The target is a KTSC domain-containing protein from an unclassified Hydrogenophaga, possibly one domain of a larger chain: MVLDAFACSDVRESSDVSRICYDKAERYMVIQLKTTNYHYCEIDAATVQGLLQASSKRQFFQTRIRGSGSDGPFDCRTHPIPKKYRQ

The starting binder is a nanobody of 123 residues: QVQLQESGGGLVQAGSSLRLACAATGSSIEFAEVGWYRQAPGKQRGMVAIITGGGSTDYADSVKGRFTISRDNAKNTVYLQMNSLKPEDTATYYCHAELGGGRGGRLDFYGYWGQGTQVTVSS

Predicted structure:
Amino acid sequence: MVLDAFACSDVRESSDVSRICYDKAERYMVIQLKTTNYHYCEIDAATVQGLLQASSKRQFFQTRIRGSGSDGPFDCRTHPIPKKYRQ
Amino acid sequence: QVQLQESGGGLVQAGSSLRLACAATGSSIEFAEVGWYRQAPGKQRGMVAIITGGGSTDYADSVKGRFTISRDNAKNTVYLQMNSLKPEDTATYYCHAELGGGRGGRLDFYGYWGQGTQVTVSS
Repeated sequence: MVLDAFACSDVRESSDVSRICYDKAERYMVIQLKTTNYHYCEIDAATVQGLLQASSKRQFFQTRIRGSGSDGPFDCRTHPIPKKYRQ
Repeated sequence: QVQLQESGGGLVQAGSSLRLACAATGSSIEFAEVGWYRQAPGKQRGMVAIITGGGSTDYADSVKGRFTISRDNAKNTVYLQMNSLKPEDTATYYCHAELGGGRGGRLDFYGYWGQGTQVTVSS
């Protein structure tokens, strides 16, 4: 049985970003906004580290990661979800 | 499987320094929040220091200025440098990493604990 590890870090700033989790090997990120999890696919480690270090994580996320939603650079509807996270 | 192995504890005199290490196998902790916690007999386990995935740190008031948490991603290891040790620092020190996983399409988020390392500070 594979007990894969998703590396997670809580966000303690005044924003609706509350938690960021990343699987570097699979290039798969989950971000919690308020109480809702959203996933992003084929996202590189440098971008995730930029998010974790950003002074405004909400602004970084919106402009560099989410973009225009379904047309965003890491949208899992247009980038495959890694096998170990599929249902 | 994910394992956290603490090391570096021991018996030292007050005023001494120790460096604890938490080495992870089975998963990268590069982007994980990792913390050191301690528990003395008869007391609740309490936070000592944390380091976020982005490198920000926080400390319990009782250790600020004396302890430093750091991360070495090349070794998949987090350290706690403990300077100016006091008898009140005597405890079992535990490493905790925020990790999760997926199985069959499910995402499970949970933390992992090490088995602990004893630090004893004599006066």

The site spans the target's N-terminal segment, a strand running from F6 to D10, neighbouring strands, and a helical patch around V48, Q49 and L52. The nanobody's CDR1 loop meets the helical patch, CDR2 lies near target S9, and CDR3 follows the strand. Numbering is sequential along each chain and follows no antibody scheme. Every swap is in the binder, and all structures and effects on binding are computed, with none measured.

The first round swaps G to Y at position 102, and predicted binding improves. The glycine only grazes target K84 and Y85, whereas the tyrosine lies against target F6, Y28, V30 and Y85. Its ring probably covers nonpolar surface that glycine, with no side chain, leaves open. This variant becomes the running best.

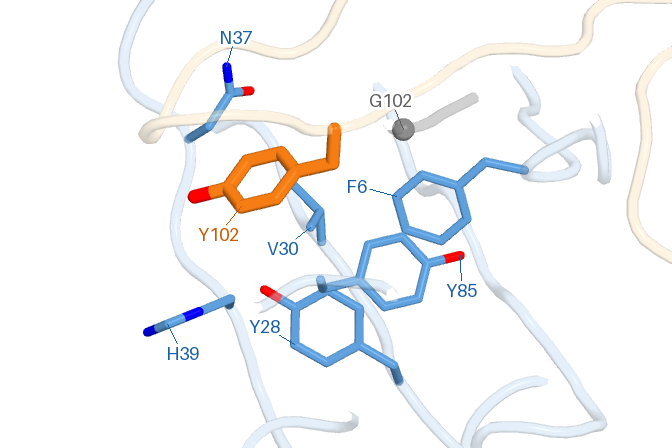
G to Y at position 102 beside target F6, Y28, V30 and Y85, with the old side chain gray, the new one orange and target residues blue. These views use one predicted model apiece and draw its polar contacts as dashes; the text follows the consensus of the predictions, so the two can differ.

With the running best as the baseline, E to D at position 30 plus E to F at position 33 sharply lowers predicted affinity. No reliable complex emerges. Binder E30 had formed a salt bridge with target K24, and E33 another with target R12. Aspartate has a shorter reach and phenylalanine has no charge, so either bridge may be at stake.

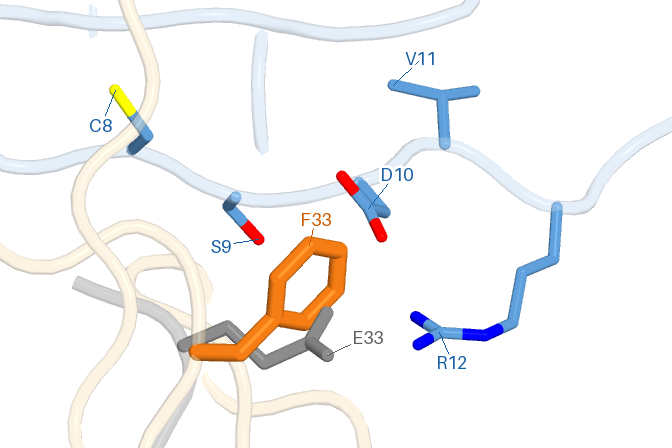
E to F at position 33, laid onto the earlier pose near target S9, D10 and R12.

For the variant with G in place of F at position 31, modelled affinity sinks far below the running best. The phenylalanine had nestled among target Y22, K24, A45, V48, Q49 and L52. Without it the binder cannot be placed with confidence, which suggests that this ring anchors CDR1.

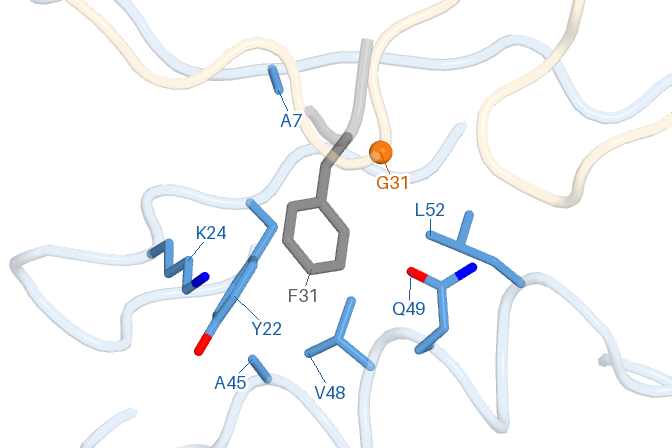
F to G at position 31, with target Y22, K24, V48 and L52.

Next come G to L at position 54 and G to P at position 101, and computed binding worsens greatly. The pose becomes uncertain, although binder G54 had only brushed target Q49, L52 and Q53, and G101 target F6. Leucine may crowd the helix, or proline may restrict the loop, but the round cannot separate the two.

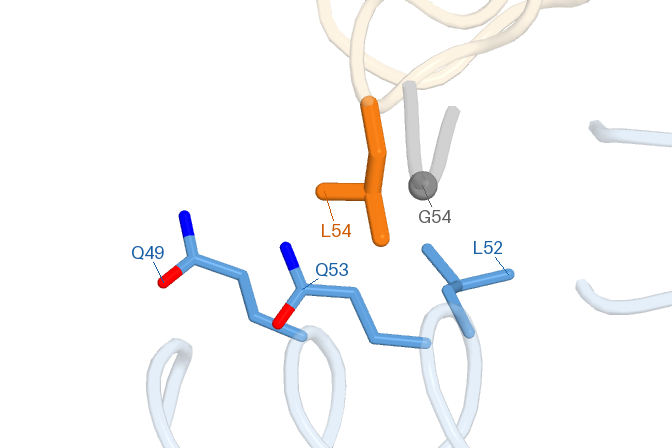
G to L at position 54, near target Q49, L52 and Q53.

Swapping G to V at position 53 and F to L at position 109 cuts predicted affinity steeply and leaves no trustworthy pose. The backbone of binder G53 had hydrogen-bonded to target S9, while F109 rested on target C8, R19 and C21. A branched valine may be too bulky so near the target, or leucine may fit the strand surface poorly.

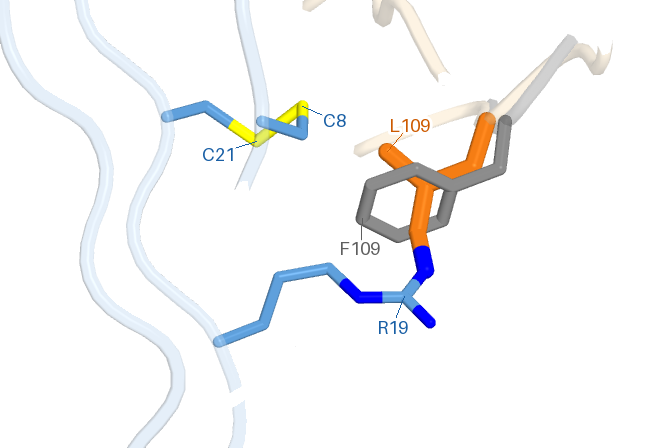
F to L at position 109, beside target C8, R19 and C21.

A variant with G to D at position 53 and G to S at position 100 falls far below the running best in predicted affinity. Again the docking is unresolved. Both glycines had bonded through their backbones, G53 to target S9 and G100 to the backbone of target F6. Such close approaches plausibly leave little room for these polar side chains.

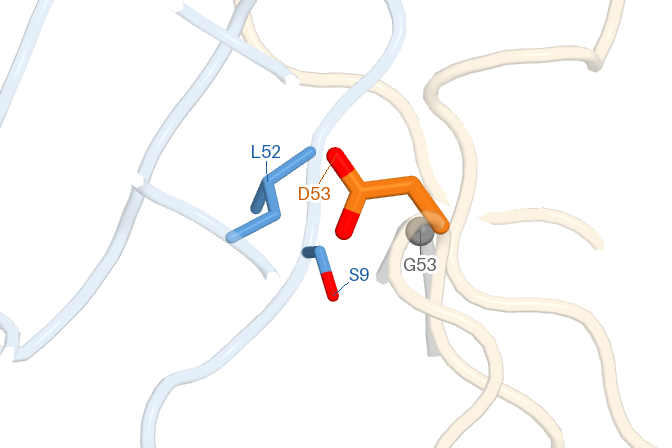
G to D at position 53, laid onto the earlier pose near target S9 and L52.

The following round pairs G to P at position 100 with G to N at position 104, and modelled binding is much worse, with no dependable pose. Binder G104 had no steady partner. Proline at 100 is the likelier cause, since it lacks an amide hydrogen and could disrupt the backbone pairing with target F6.

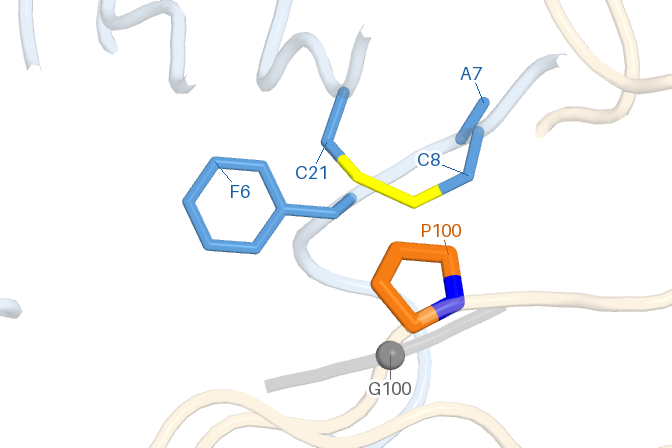
G to P at position 100, beside target F6, A7 and C8.

Against the running best, L to Y at position 99 plus G to V at position 101 greatly raises predicted affinity. The leucine touched only target A7, while the tyrosine covers F6 too. Valine trades glycine's faint contact with target F6 for packing against L3, and binder G53 gains a backbone hydrogen bond to target Q49. The pair probably buries more of the N-terminal segment, and both swaps are carried forward.

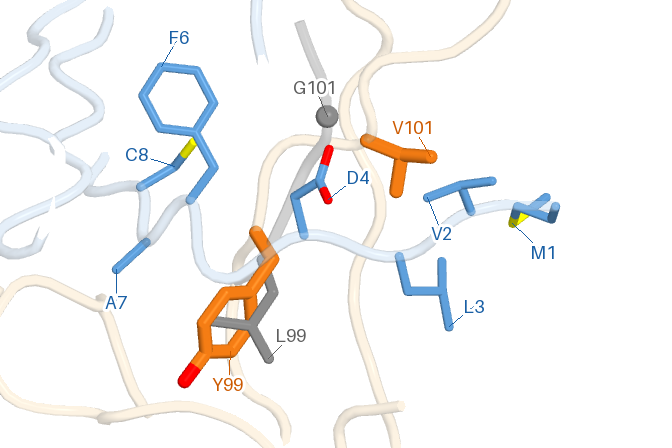
L to Y at position 99 and G to V at position 101, with target L3, F6 and A7.

With F to L at position 31, computed affinity drops far below the running best. Leucine still reaches target Y22 and L52 but loses K24, A45, V48 and Q49. Binder G53 also loses its bond to target Q49, and E98 its packing on target C8. Hydrophobic character alone seems insufficient here, as the hollow appears to need the breadth of a ring.

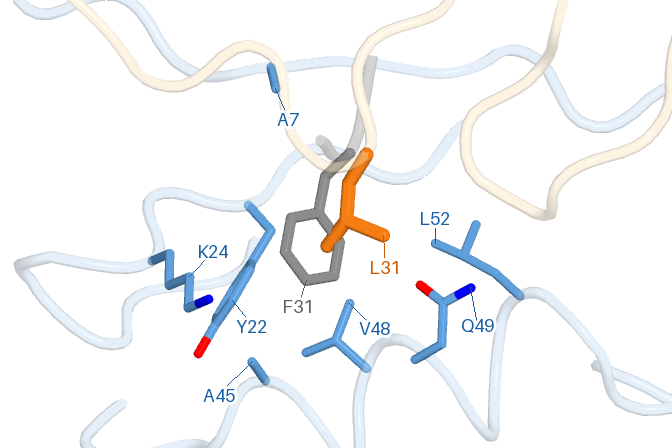
F to L at position 31, among target Y22, K24, A45, V48, Q49 and L52.

The next swaps are G to A at position 53 and F to I at position 109, and predicted binding improves. Alanine keeps the backbone bond to target S9, gives up the one to Q49, and sets its methyl against L52. Isoleucine holds target C8 and R19 but releases C21. Elsewhere, binder E30 bonds to target Q49, E98 regains a salt bridge with target R19, and Y102 reaches target H39, while V101 leaves target L3.

Valine and leucine fared poorly together at these same positions, so exact size and shape seem to matter. Neither swap can take the credit alone, and both enter the running best.

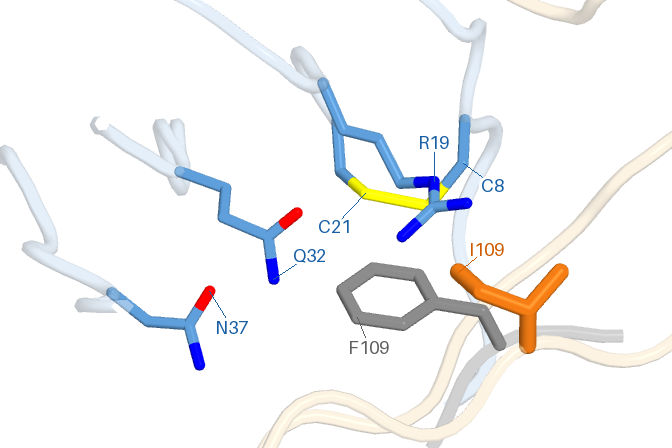
F to I at position 109, beside target C8, R19 and C21.

Relative to that baseline, R to L at position 106 with L to F at position 107 lowers modelled affinity severely. Position 106 loses its light touch on target N37, while F107 adds target V30 to its contacts with F6 and C21. However, binder Y102 exchanges target V30 for Y85, and E98 loses both its packing on target C8 and its bridge to R19. The larger ring may displace its neighbours from useful positions.

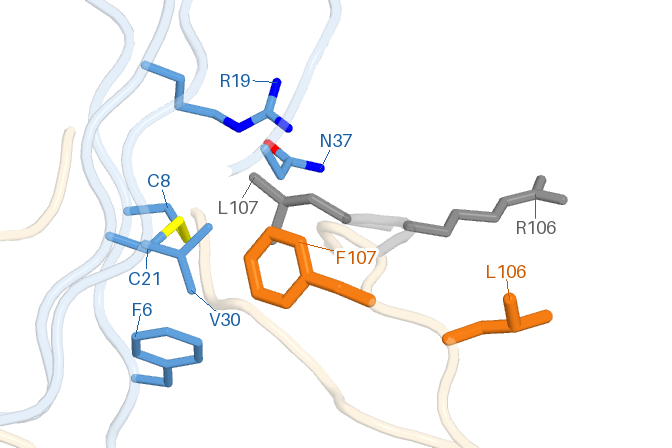
L to F at position 107 and R to L at position 106, with target F6, C21, V30 and N37.

The variant carrying E to S at position 30 and Y to T at position 102 lands far below the running best in predicted affinity. Its placement is unreliable. Serine cannot replace the salt bridge to target K24 and may not reach Q49, while threonine is probably too small to span target F6, V30, N37 and H39.

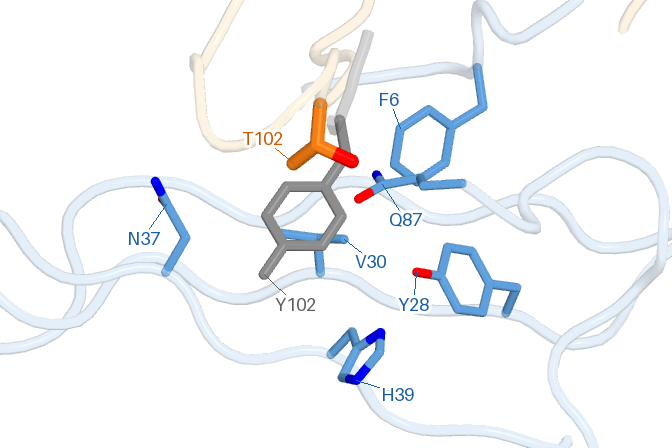
Y to T at position 102, laid onto the earlier pose near target F6, V30, N37 and H39.

Then come Y to Q at position 99 and G to F at position 100, and computed binding deteriorates badly. No convincing complex forms. Glutamine removes the ring lying across target A5, F6 and A7, and phenylalanine adds bulk where the binder's backbone pairs with target F6. Either could unseat CDR3.

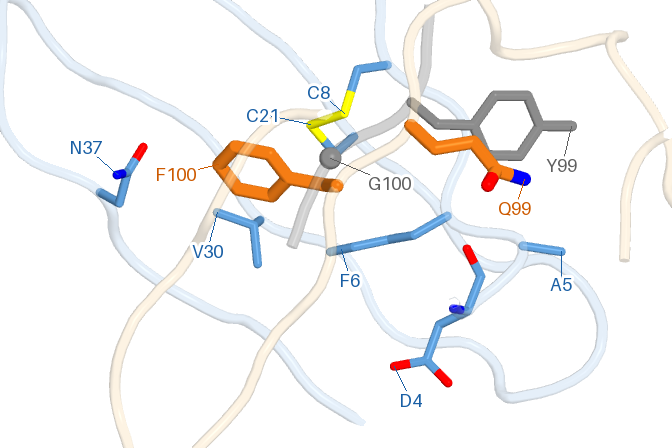
G to F at position 100 and Y to Q at position 99, with target A5, F6 and C8.

From the same baseline, R to G at position 103 plus G to Y at position 104 strongly reduces predicted affinity. The arginine had leaned on target Q87, which the glycine skimmed, and neither replacement finds a lasting partner. Binder E98 also loses its bridge to target R19. These contacts hardly explain so large a drop, though the loop may change shape.

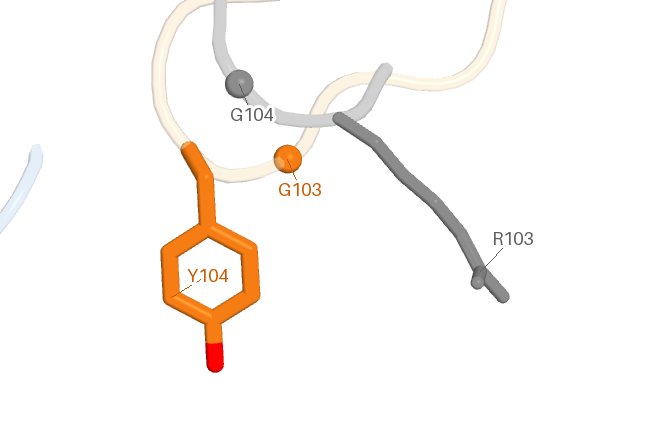
G to Y at position 104 and R to G at position 103, with no target residue close enough to draw.

With G to L at position 104 and Y to H at position 112, modelled affinity stays about level with the running best. Leucine settles against target Q87, histidine loses the tyrosine's marginal contact with target A5, and binder V101 regains target L3. These peripheral changes may be minor or may cancel, and neither swap is kept.

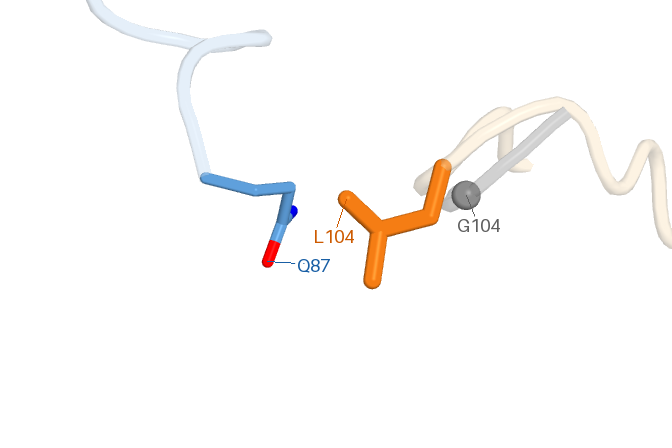
G to L at position 104, beside target Q87.

The next round combines G to R at position 54 with Y to T at position 99, and predicted binding worsens greatly. Binder G54 had made a backbone hydrogen bond to target Q53, and Y99 had covered target A5, F6 and A7. Neither new residue holds a steady contact, and the binder shifts on the target. Crowding at the helix or the missing ring could each be responsible.

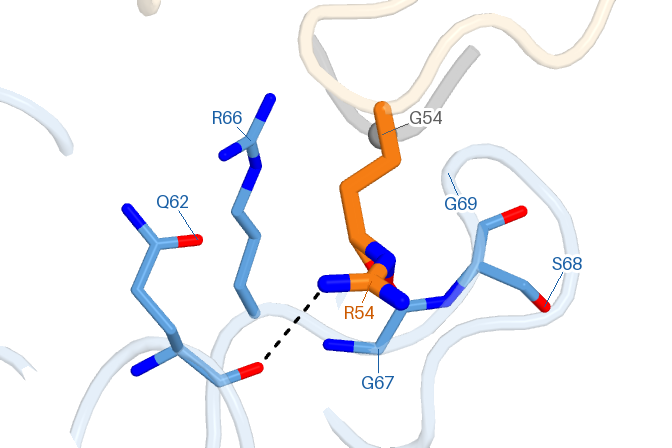
G to R at position 54 in the shifted pose, near target Q62, R66 and S68.

Compared with the running best, Y to L at position 99 and V to G at position 101 lower predicted affinity. These swaps restore the starting residues. Leucine keeps only target A7, and glycine grazes target F6 where valine grazed D4 and A5. Binder E98 loses its bridge to target R19, and G105 its backbone bond to target N37. The tyrosine and valine pair thus appears useful in this background too.

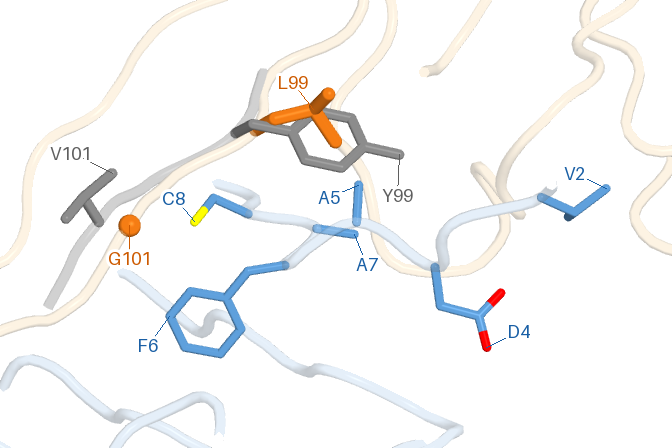
Y to L at position 99 and V to G at position 101, with target A5, F6 and A7.

For F to N at position 31 with I to F at position 109, computed affinity falls far below the running best. The model cannot settle on a pose. Phenylalanine at 109 lay against target C8 and R19 in earlier designs, as isoleucine does, so suspicion falls on the small, polar asparagine replacing the ring between target Y22 and L52.

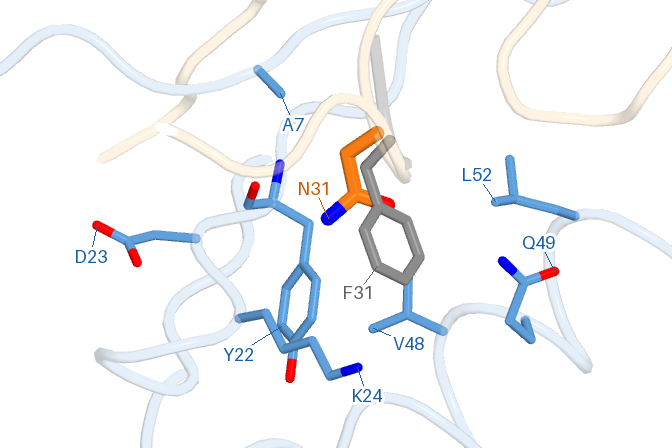
F to N at position 31, laid onto the earlier pose near target Y22, V48 and L52.

The swap of Y to F at position 110 comes next, and predicted binding improves. The tyrosine had no stable contact, whereas phenylalanine sits against target V2 and A5, and binder E33 gains packing against target D10. Losing the hydroxyl probably lets the ring settle on this nonpolar patch. The swap is kept.

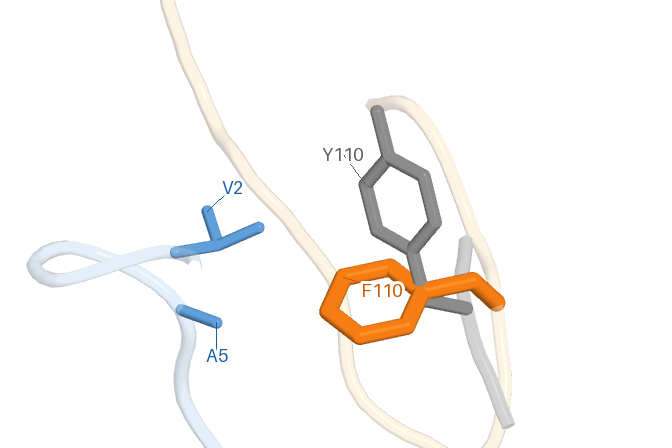
Y to F at position 110, beside target V2 and A5.

The best design overall carries A53, Y99, V101, Y102, I109 and F110. Its interface is modelled with confidence, and its predicted binding is far better than that of the start: QVQLQESGGGLVQAGSSLRLACAATGSSIEFAEVGWYRQAPGKQRGMVAIITAGGSTDYADSVKGRFTISRDNAKNTVYLQMNSLKPEDTATYYCHAEYGVYRGGRLDIFGYWGQGTQVTVSS

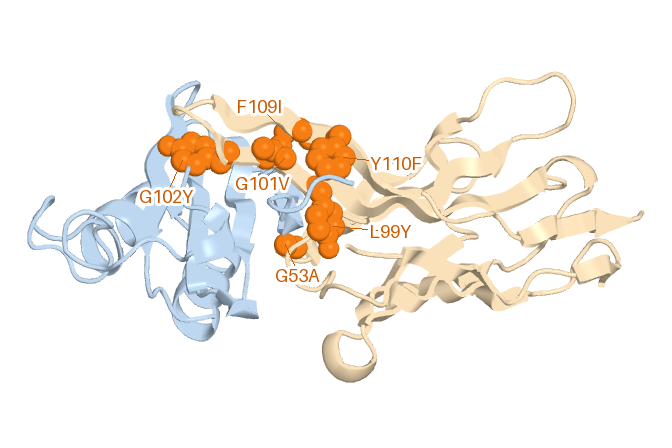
The final complex, with the target pale blue, the binder pale orange and the changed side chains as orange spheres.

The predictions favor a binder that pairs its backbone with the target's strand, through E33 and E98 at target C8 and G100 at target F6, and surrounds that pairing with well-fitted side chains. Single swaps give the clearest support, for phenylalanine at 31 against the helical patch, tyrosine at 102 over target F6 and V30, and phenylalanine at 110 on target V2 and A5. Paired swaps support Y99 with V101 along the N-terminal segment, and A53 with I109. Glutamates at 30, 33 and 98 complement target K24, R12 and R19.

The predictions argue most directly against shrinking F31. More tentatively, because those swaps came in pairs, they disfavor replacing G54 or G100, going beyond alanine at 53, enlarging L107, or giving up the glutamates at 30 and 33 or the rings at 99 and 102.